# Side-chain replacements in a minibinder against an ABM domain-containing protein

The target was an ABM domain-containing protein from Dothideomycetidae, possibly a single domain of it. Its binding site combined a helical surface with neighbouring strands and loops.

Target sequence: MVYTLVVHVTAKDDDAIPKLHAKLVEAALVYNRDKGTIDWFVMQEEGKPRNFTVVERYDSKDATKFHLENPYWSRFNDYFVPLIVDPMDLRRYDELLSQGAGAESRKYGNKVIPDDKKVDNDPEIWGKIDKHQSHLREQGNY

Starting binder, 82 residues: PLELLRDHPEARDVLARLRAIAAREANVTVEEAAEFERLFIRFLELEDQGGIPPEVANRVLTYIMRAHARLRKSLRERGYPV

Predicted complex (target, then binder):
């Protein structure tokens, strides 16, 4: 089951913003090469440049130990921690598309679909939605 | 901080040991720093097991991360390659 961390942090002041931005991007490049890491990426909140959110996606809960075996994490922390407001907001998640099928979720769930395979108003998906909605209406549940 | 973990005795013990090492400040040894890292990893494992409220875990984790960075800075200022 894909194990996901979502971490919200706030830069301590305006001078910390470009430093935190640069360090978090560096961390994303490093951590995406770790065994067991599916994705590691950072976002800055629109209209609130001090607010950053990191998403960390691992193959399993156990895969997080490969992340800690990377000697980079202590060096990252040395630079990162003085730049943020206390406390950080870290939340832990099981990805619902990955429940009961860890390797299957990578195949079907959060897979990047190439643009030439995307279909506007995909009739396969809408056909399933229409069947389900019809069923719920017959039962009085919709 | 330790009171926040009263219902989590193993995590509370780990934090107490981390605080004891952090209290060494400029006197921290390389061996104590290695022990700090082992305890830090143990805390992360306990957090992964669940049962600690996220708001408590976040406060404790942020404290540990700051203490670790400070400890490593002290070693670097003394010429250790950390």
């Amino acid at each position: 089951m894909v194990y996901t961390l979502v971490v919200h942090v706030t830069a301590k002041d305006d001078d910390a913003i470009p430093k935190l931005h640069a360090k978090l991007v560096e961390a994303a490049l490093v951590y995406n090469r770790d065994k067991g890491t599916i994705d590691w990426f950072v976002m800055q909140e629109e209209g609130k440049p001090r607010n950053f959110t990191v998403v960390e996606r691992y193959d399993s809960k156990d895969a997080t130990k490969f992340h800690l075996e990377n000697p980079y994490w202590s060096r990252f922390n040395d630079y990162f921690v003085p730049l943020i407001v206390d406390p950080m907001d870290l939340r832990r998640y099981d990805e619902l598309l990955s429940q009961g099928a860890g390797a299957e979720s990578r195949k079907y769930g959060n897979k990047v679909i190439p643009d030439d395979k995307k279909v506007d108003n995909d009739p396969e998906i809408w056909g399933k939605i229409d069947k389900h909605q019809s069923h719920l209406r017959e039962q009085g549940n919709y | 901080p330790l009171e926040l973990l009263r219902d989590h005795p193993e995590a509370r013990d780990v934090l107490a040991r981390l605080r004891a090492i952090a209290a060494r400040e400029a006197n921290v040894t390389v061996e104590e720093a290695a022990e700090f890292e082992r305890l830090f990893i143990r805390f992360l494992e306990l957090e992964d097991q669940g049962g600690i409220p996220p708001e408590v875990a976040n406060r404790v984790l942020t404290y540990i991360m700051r203490a670790h960075a400070r400890l490593r800075k002290s070693l670097r200022e003394r010429g250790y390659p950390v």

Binder helix 2 faced target K61, L68, W73 and R92, while helix 3 ran along the target from W73 to L90. All structures and binding outcomes were computed rather than measured. Each step made one or two replacements in the running best, initially the starting binder.

## Helix 3 and the target's F80–L90 segment

In step 1, introducing M65->E into the binder was predicted to impair binding severely. The methionine had rested against target F80, V81 and M88, and the variant could not be placed reliably. Burying a carboxylate in this hydrophobic patch was probably too costly.

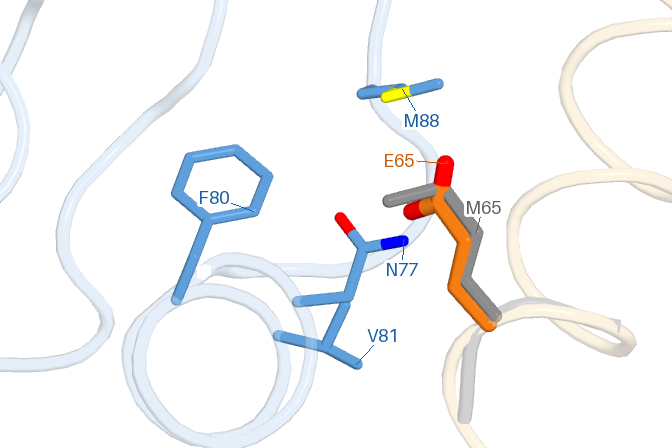
M65->E laid onto the earlier design's pose, with the old side chain gray, the new one orange and target N77, F80, V81 and M88 blue. Only one of the repeated predictions is pictured each time, with dashes for its possible hydrogen bonds; the text follows the consensus of the predictions, so the two can differ.

Upon N58->Y in step 2, the complex was expected to form far less readily. The asparagine had lain against target M88, D89 and L90, hydrogen-bonding to the L90 backbone. No dependable binding mode emerged, suggesting that a ring could not stand in for a small amide beside this strand.

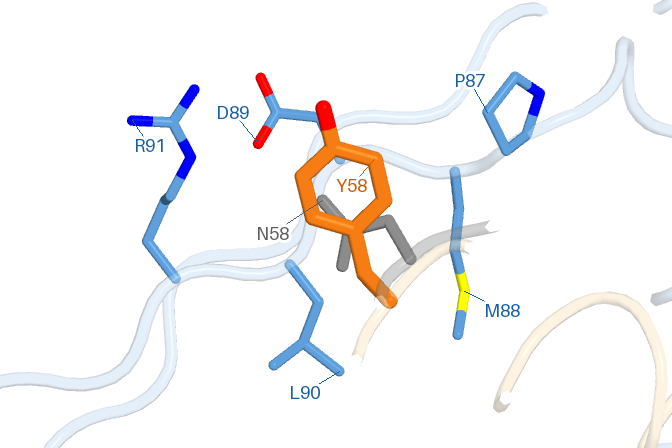
N58->Y beside target M88, D89 and L90.

Step 3 compared R66->I plus R72->L with the running best, and the prediction was far worse. Binder R66 had hydrogen-bonded to the backbone of target V81 and I84 and paired with target D86; binder R72 had paired with target D78. Aliphatic side chains can supply none of these bonds, but the variant's placement was uncertain and neither replacement could be blamed alone.

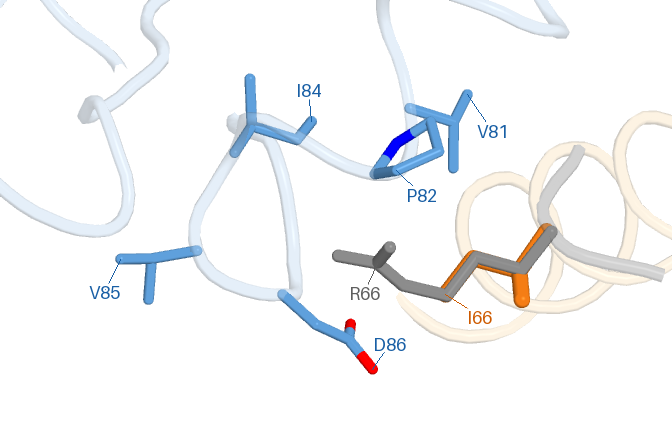
R66->I beside target V81, I84 and D86.

When introduced in step 4, N58->W greatly impaired predicted binding. As with tyrosine, no convincing complex resulted. The indole was presumably too large for the space where asparagine had met the target L90 backbone.

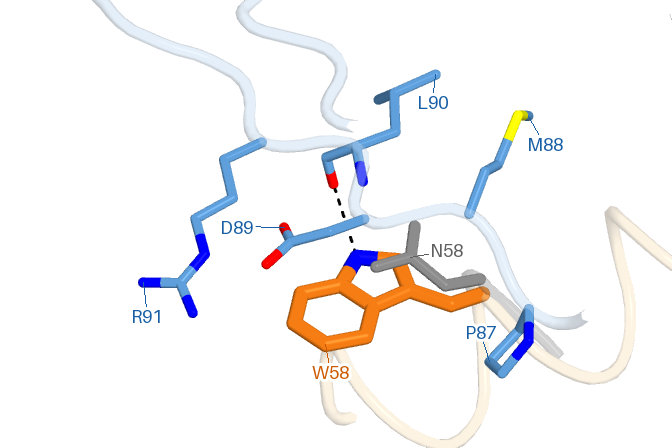
N58->W near target M88, D89 and L90.

## The region around target R91 and R92

Upon F40->W and D48->V in step 5, the complex was predicted to form less readily. Binder W40 still met target W73, but V48 lost the aspartate's hydrogen bond to target Y3 and salt bridge with target R92. The missing charge was a plausible cause, although the larger ring may also have mattered.

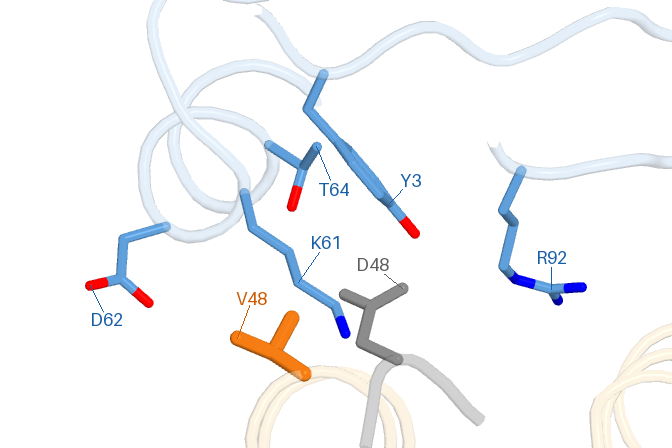
D48->V among target Y3, K61 and R92.

Against the running best, D48->E with P54->R gave a better prediction in step 6, and both were carried forward. The longer E48 gave up bonds to target Y3 and K61 but kept the R92 salt bridge and now lay against that arginine. Binder R54, replacing a proline without steady contact, paired with target D89 and touched target R91 despite their like charges. Either replacement could have supplied the gain.

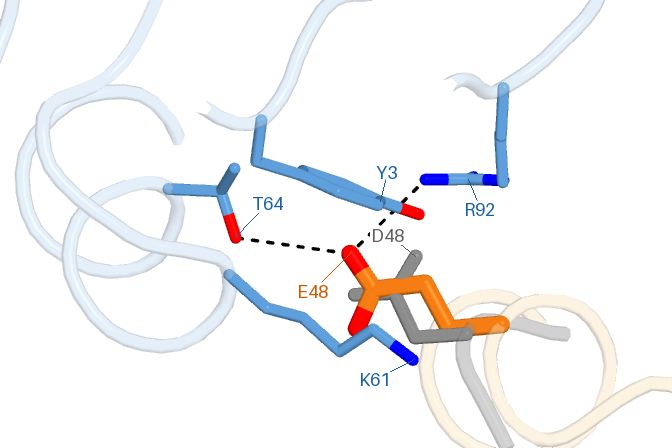
D48->E among target Y3, K61, T64 and R92.

## Helix 3 from target P87 to D78

Introduced in step 7, R59->V had essentially no effect on predicted binding and was not kept. Both side chains leaned on target P87, so this contact apparently needed no charge.

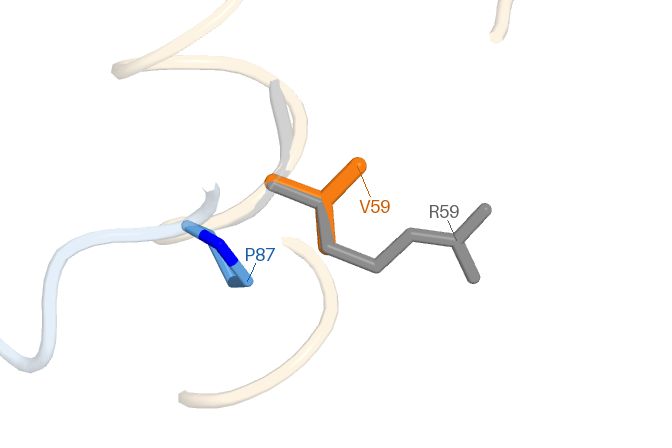
R59->V next to target P87.

With N58->M and R66->D in step 8, the complex was expected to form less readily. Binder M58 still touched target D89 and L90 but lacked the backbone hydrogen bond. Binder D66 only grazed target V81, having lost the arginine's polar bonds. Both losses could have contributed.

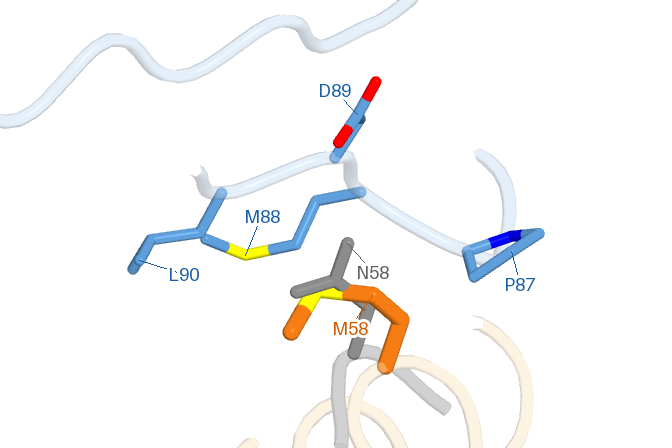
N58->M alongside target M88, D89 and L90.

In step 9, R72->E was computed to be worse than the running best. The glutamate hydrogen-bonded to target S74, but a salt bridge with target D78 gave way to two neighbouring negative charges, which probably repelled each other.

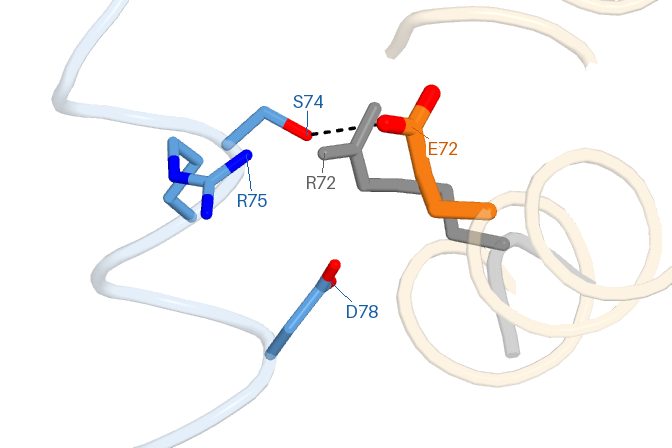
R72->E near target S74, R75 and D78.

Introducing R76->Y in step 10 left predicted binding about the same, and the arginine stayed. Its salt bridge with target D78 disappeared, and tyrosine found no lasting partner. That bridge seemed dispensable, perhaps because binder R72 engaged the same aspartate.

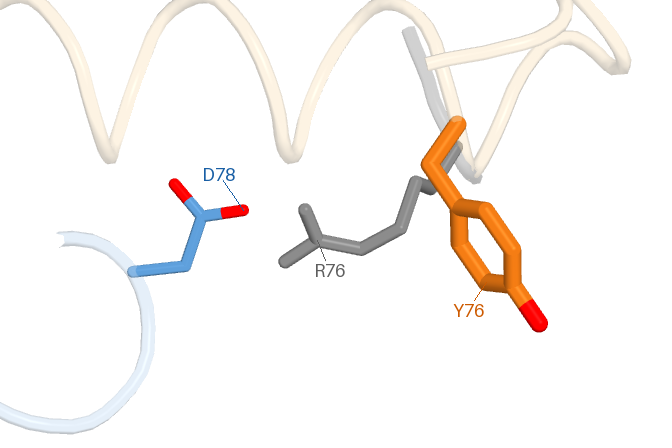
R76->Y near target D78.

## The target's strands and the patch around M88

Upon E48->W and N58->F in step 11, the complex was predicted to form far less readily. The replacements removed the groups that had bonded to target R92 and the L90 backbone, and no reliable arrangement was found. The result resembled those for other rings at binder position 58, although W48 may have added to it.

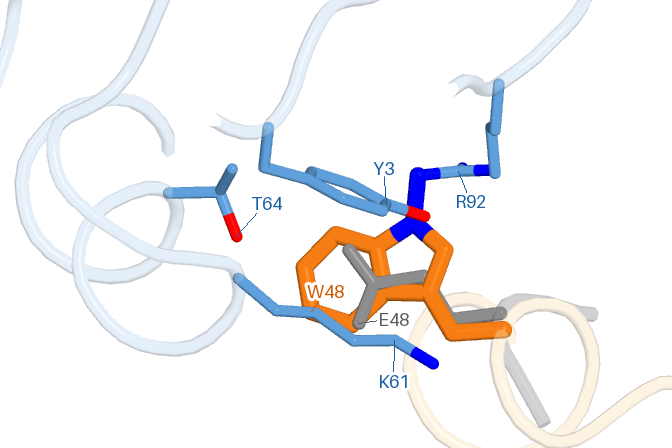
E48->W among target Y3, K61, T64 and R92.

Relative to the running best, M65->W in step 12 gave a far worse prediction. The binder again lacked a credible placement. Hydrophobicity alone seemed insufficient for target F80, V81 and M88, which probably accommodated flexible methionine more easily than a rigid indole.

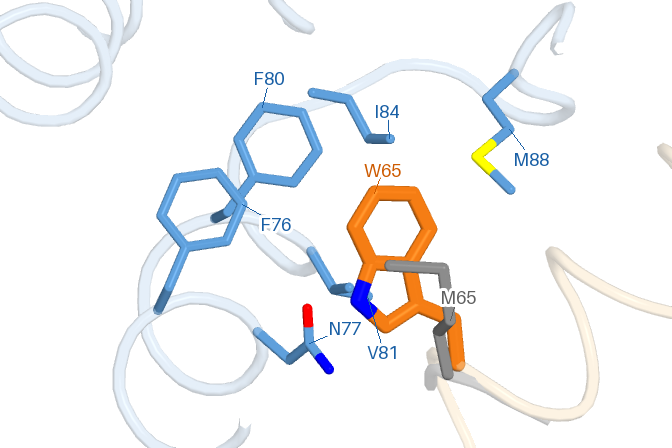
M65->W among target F80, V81 and M88.

When introduced in step 13, T62->M made little difference to computed binding and was not retained. Methionine spread over target I84, D86, P87 and M88 but lost the threonine's hydrogen bond to the M88 backbone. The added packing may have offset that loss.

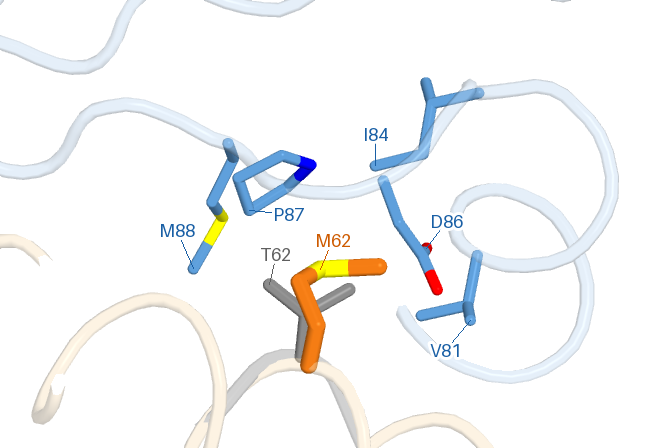
T62->M beside target I84, D86, P87 and M88.

## Helix 2 and the binder's N terminus

Upon E37->Y in step 14, the complex was expected to form more readily, and the tyrosine was carried forward. Glutamate had hydrogen-bonded to target S74; tyrosine instead bonded to the target L68 backbone and rested on W73. Its ring and hydroxyl appeared to suit an aromatic surface beside an accessible backbone. Binder M65 also gained contact with target N77, and binder H68 with W73.

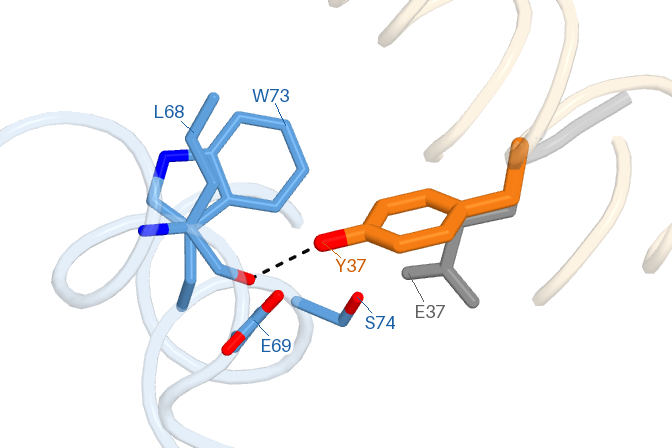
E37->Y near target L68, W73 and S74.

In step 15, L44->F was predicted to be better than the running best and was kept. Leucine had touched target L68, whereas phenylalanine reached both L68 and R92, probably filling the space between helix and strand more fully. Nearby, binder F40 gained contact with target L68, and binder I41 and E45 engaged target K65, the latter through a salt bridge.

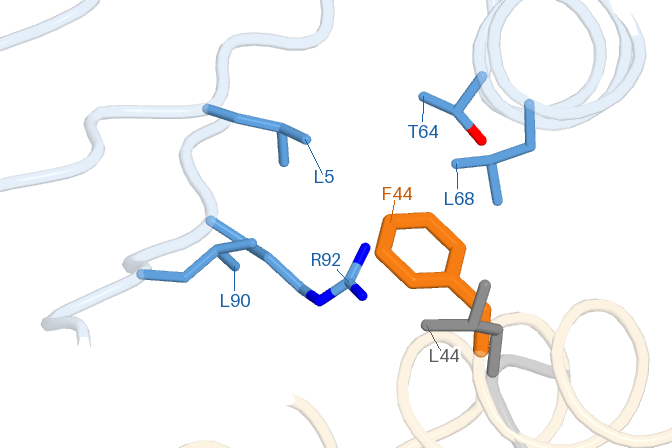
L44->F among target T64, L68 and R92.

Introducing P1->M in step 16 had no appreciable effect on predicted binding, so proline remained. Neither residue in this terminal loop steadily touched the target, and a new contact between binder L61 and target M88 brought no evident benefit.

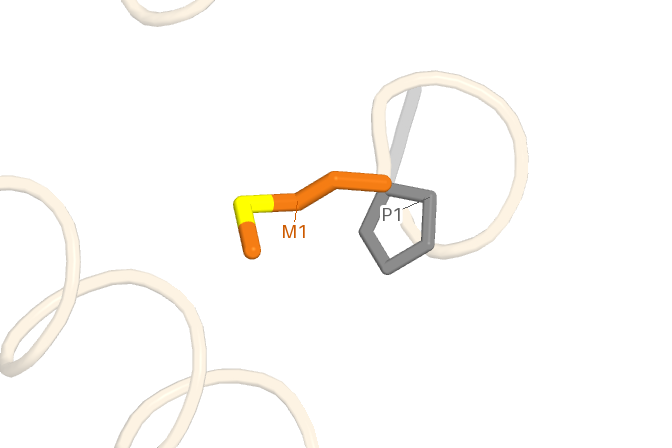
P1->M, with no target residue close enough to be drawn.

## Polar contacts along both binder helices

Upon R66->V in step 17, the complex was predicted to form far less readily. Valine still touched target V81 but lost the hydrogen bonds to the V81 and I84 backbone and the salt bridge with target D86. This single replacement pointed to the arginine's polar network as a major anchor. The contacts did not explain why step 8, which also removed it, had been milder.

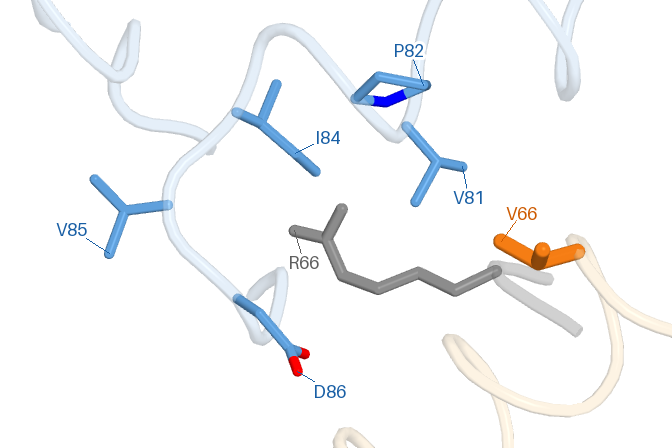
R66->V beside target V81, I84 and D86.

Compared with the running best, T62->W plus R72->Y gave a worse prediction in step 18. Binder W62 covered the target loop and hydrogen-bonded to D86, while Y72 scarcely reached target D78 and lost the salt bridge. That loss would agree with step 9, but the tryptophan's effect was not isolated.

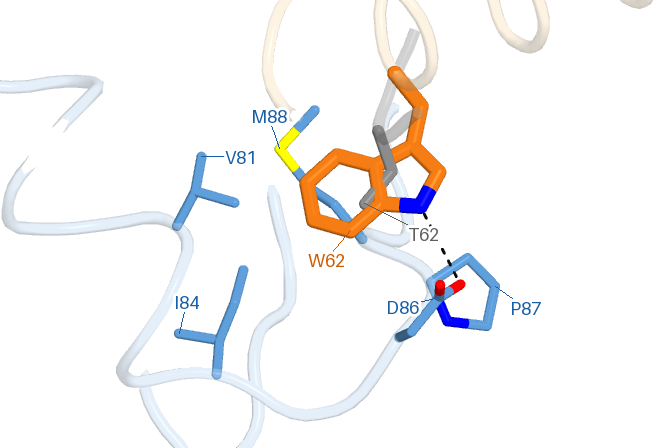
T62->W near target V81, I84, D86, P87 and M88.

Introduced together in step 19, Y37->H and E47->V left predicted binding roughly unchanged and were not kept. Histidine preserved the tyrosine's contacts with target W73 and the L68 backbone. Valine lost the salt bridge to target R92, perhaps tolerably because binder E48 still supplied one.

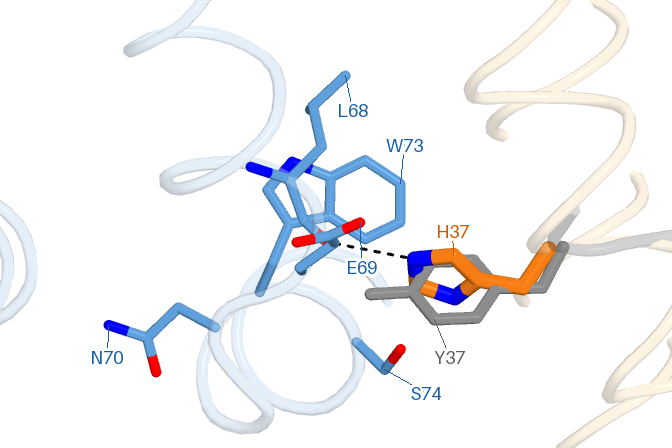
Y37->H near target L68, W73 and S74.

## The interface as a whole

The best design carried E37->Y, L44->F, D48->E and P54->R. It was predicted to bind far better than the start, with a confidently modelled interface.

Final binder: PLELLRDHPEARDVLARLRAIAAREANVTVEEAAEFYRLFIRFFELEEQGGIPREVANRVLTYIMRAHARLRKSLRERGYPV

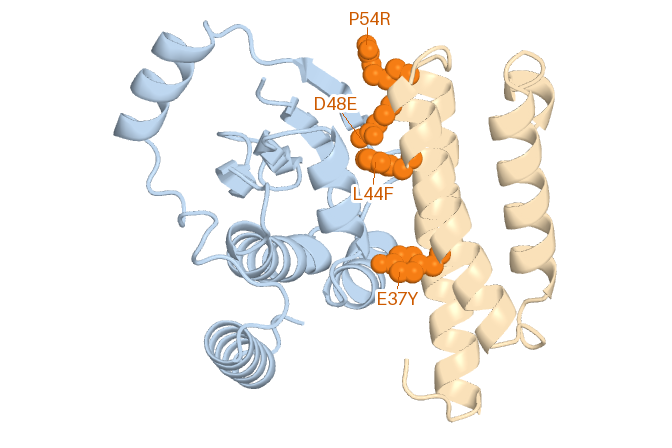
The final complex, with the target pale blue, the binder pale orange and side chains that differ from the start as orange spheres.

On binder helix 3, the predictions favored a small hydrogen-bonding N58 at the target L90 backbone, a flexible hydrophobic M65 against target F80 and M88, and arginines at 66 and 72 facing target D86 and D78. On helix 2, they favored a hydrogen-bonding ring at 37 beside target W73 and phenylalanine at 44 between target L68 and R92. Binder E48 and R54 were favored as a pair, although only E48 retained its salt bridge in the final model.

Binder positions 1, 59, 62 and 76 tolerated the single replacements tried. The predictions argued against rings at 58, an acid or a bulky indole at 65, loss of the arginine at 66, and a negative charge at 72.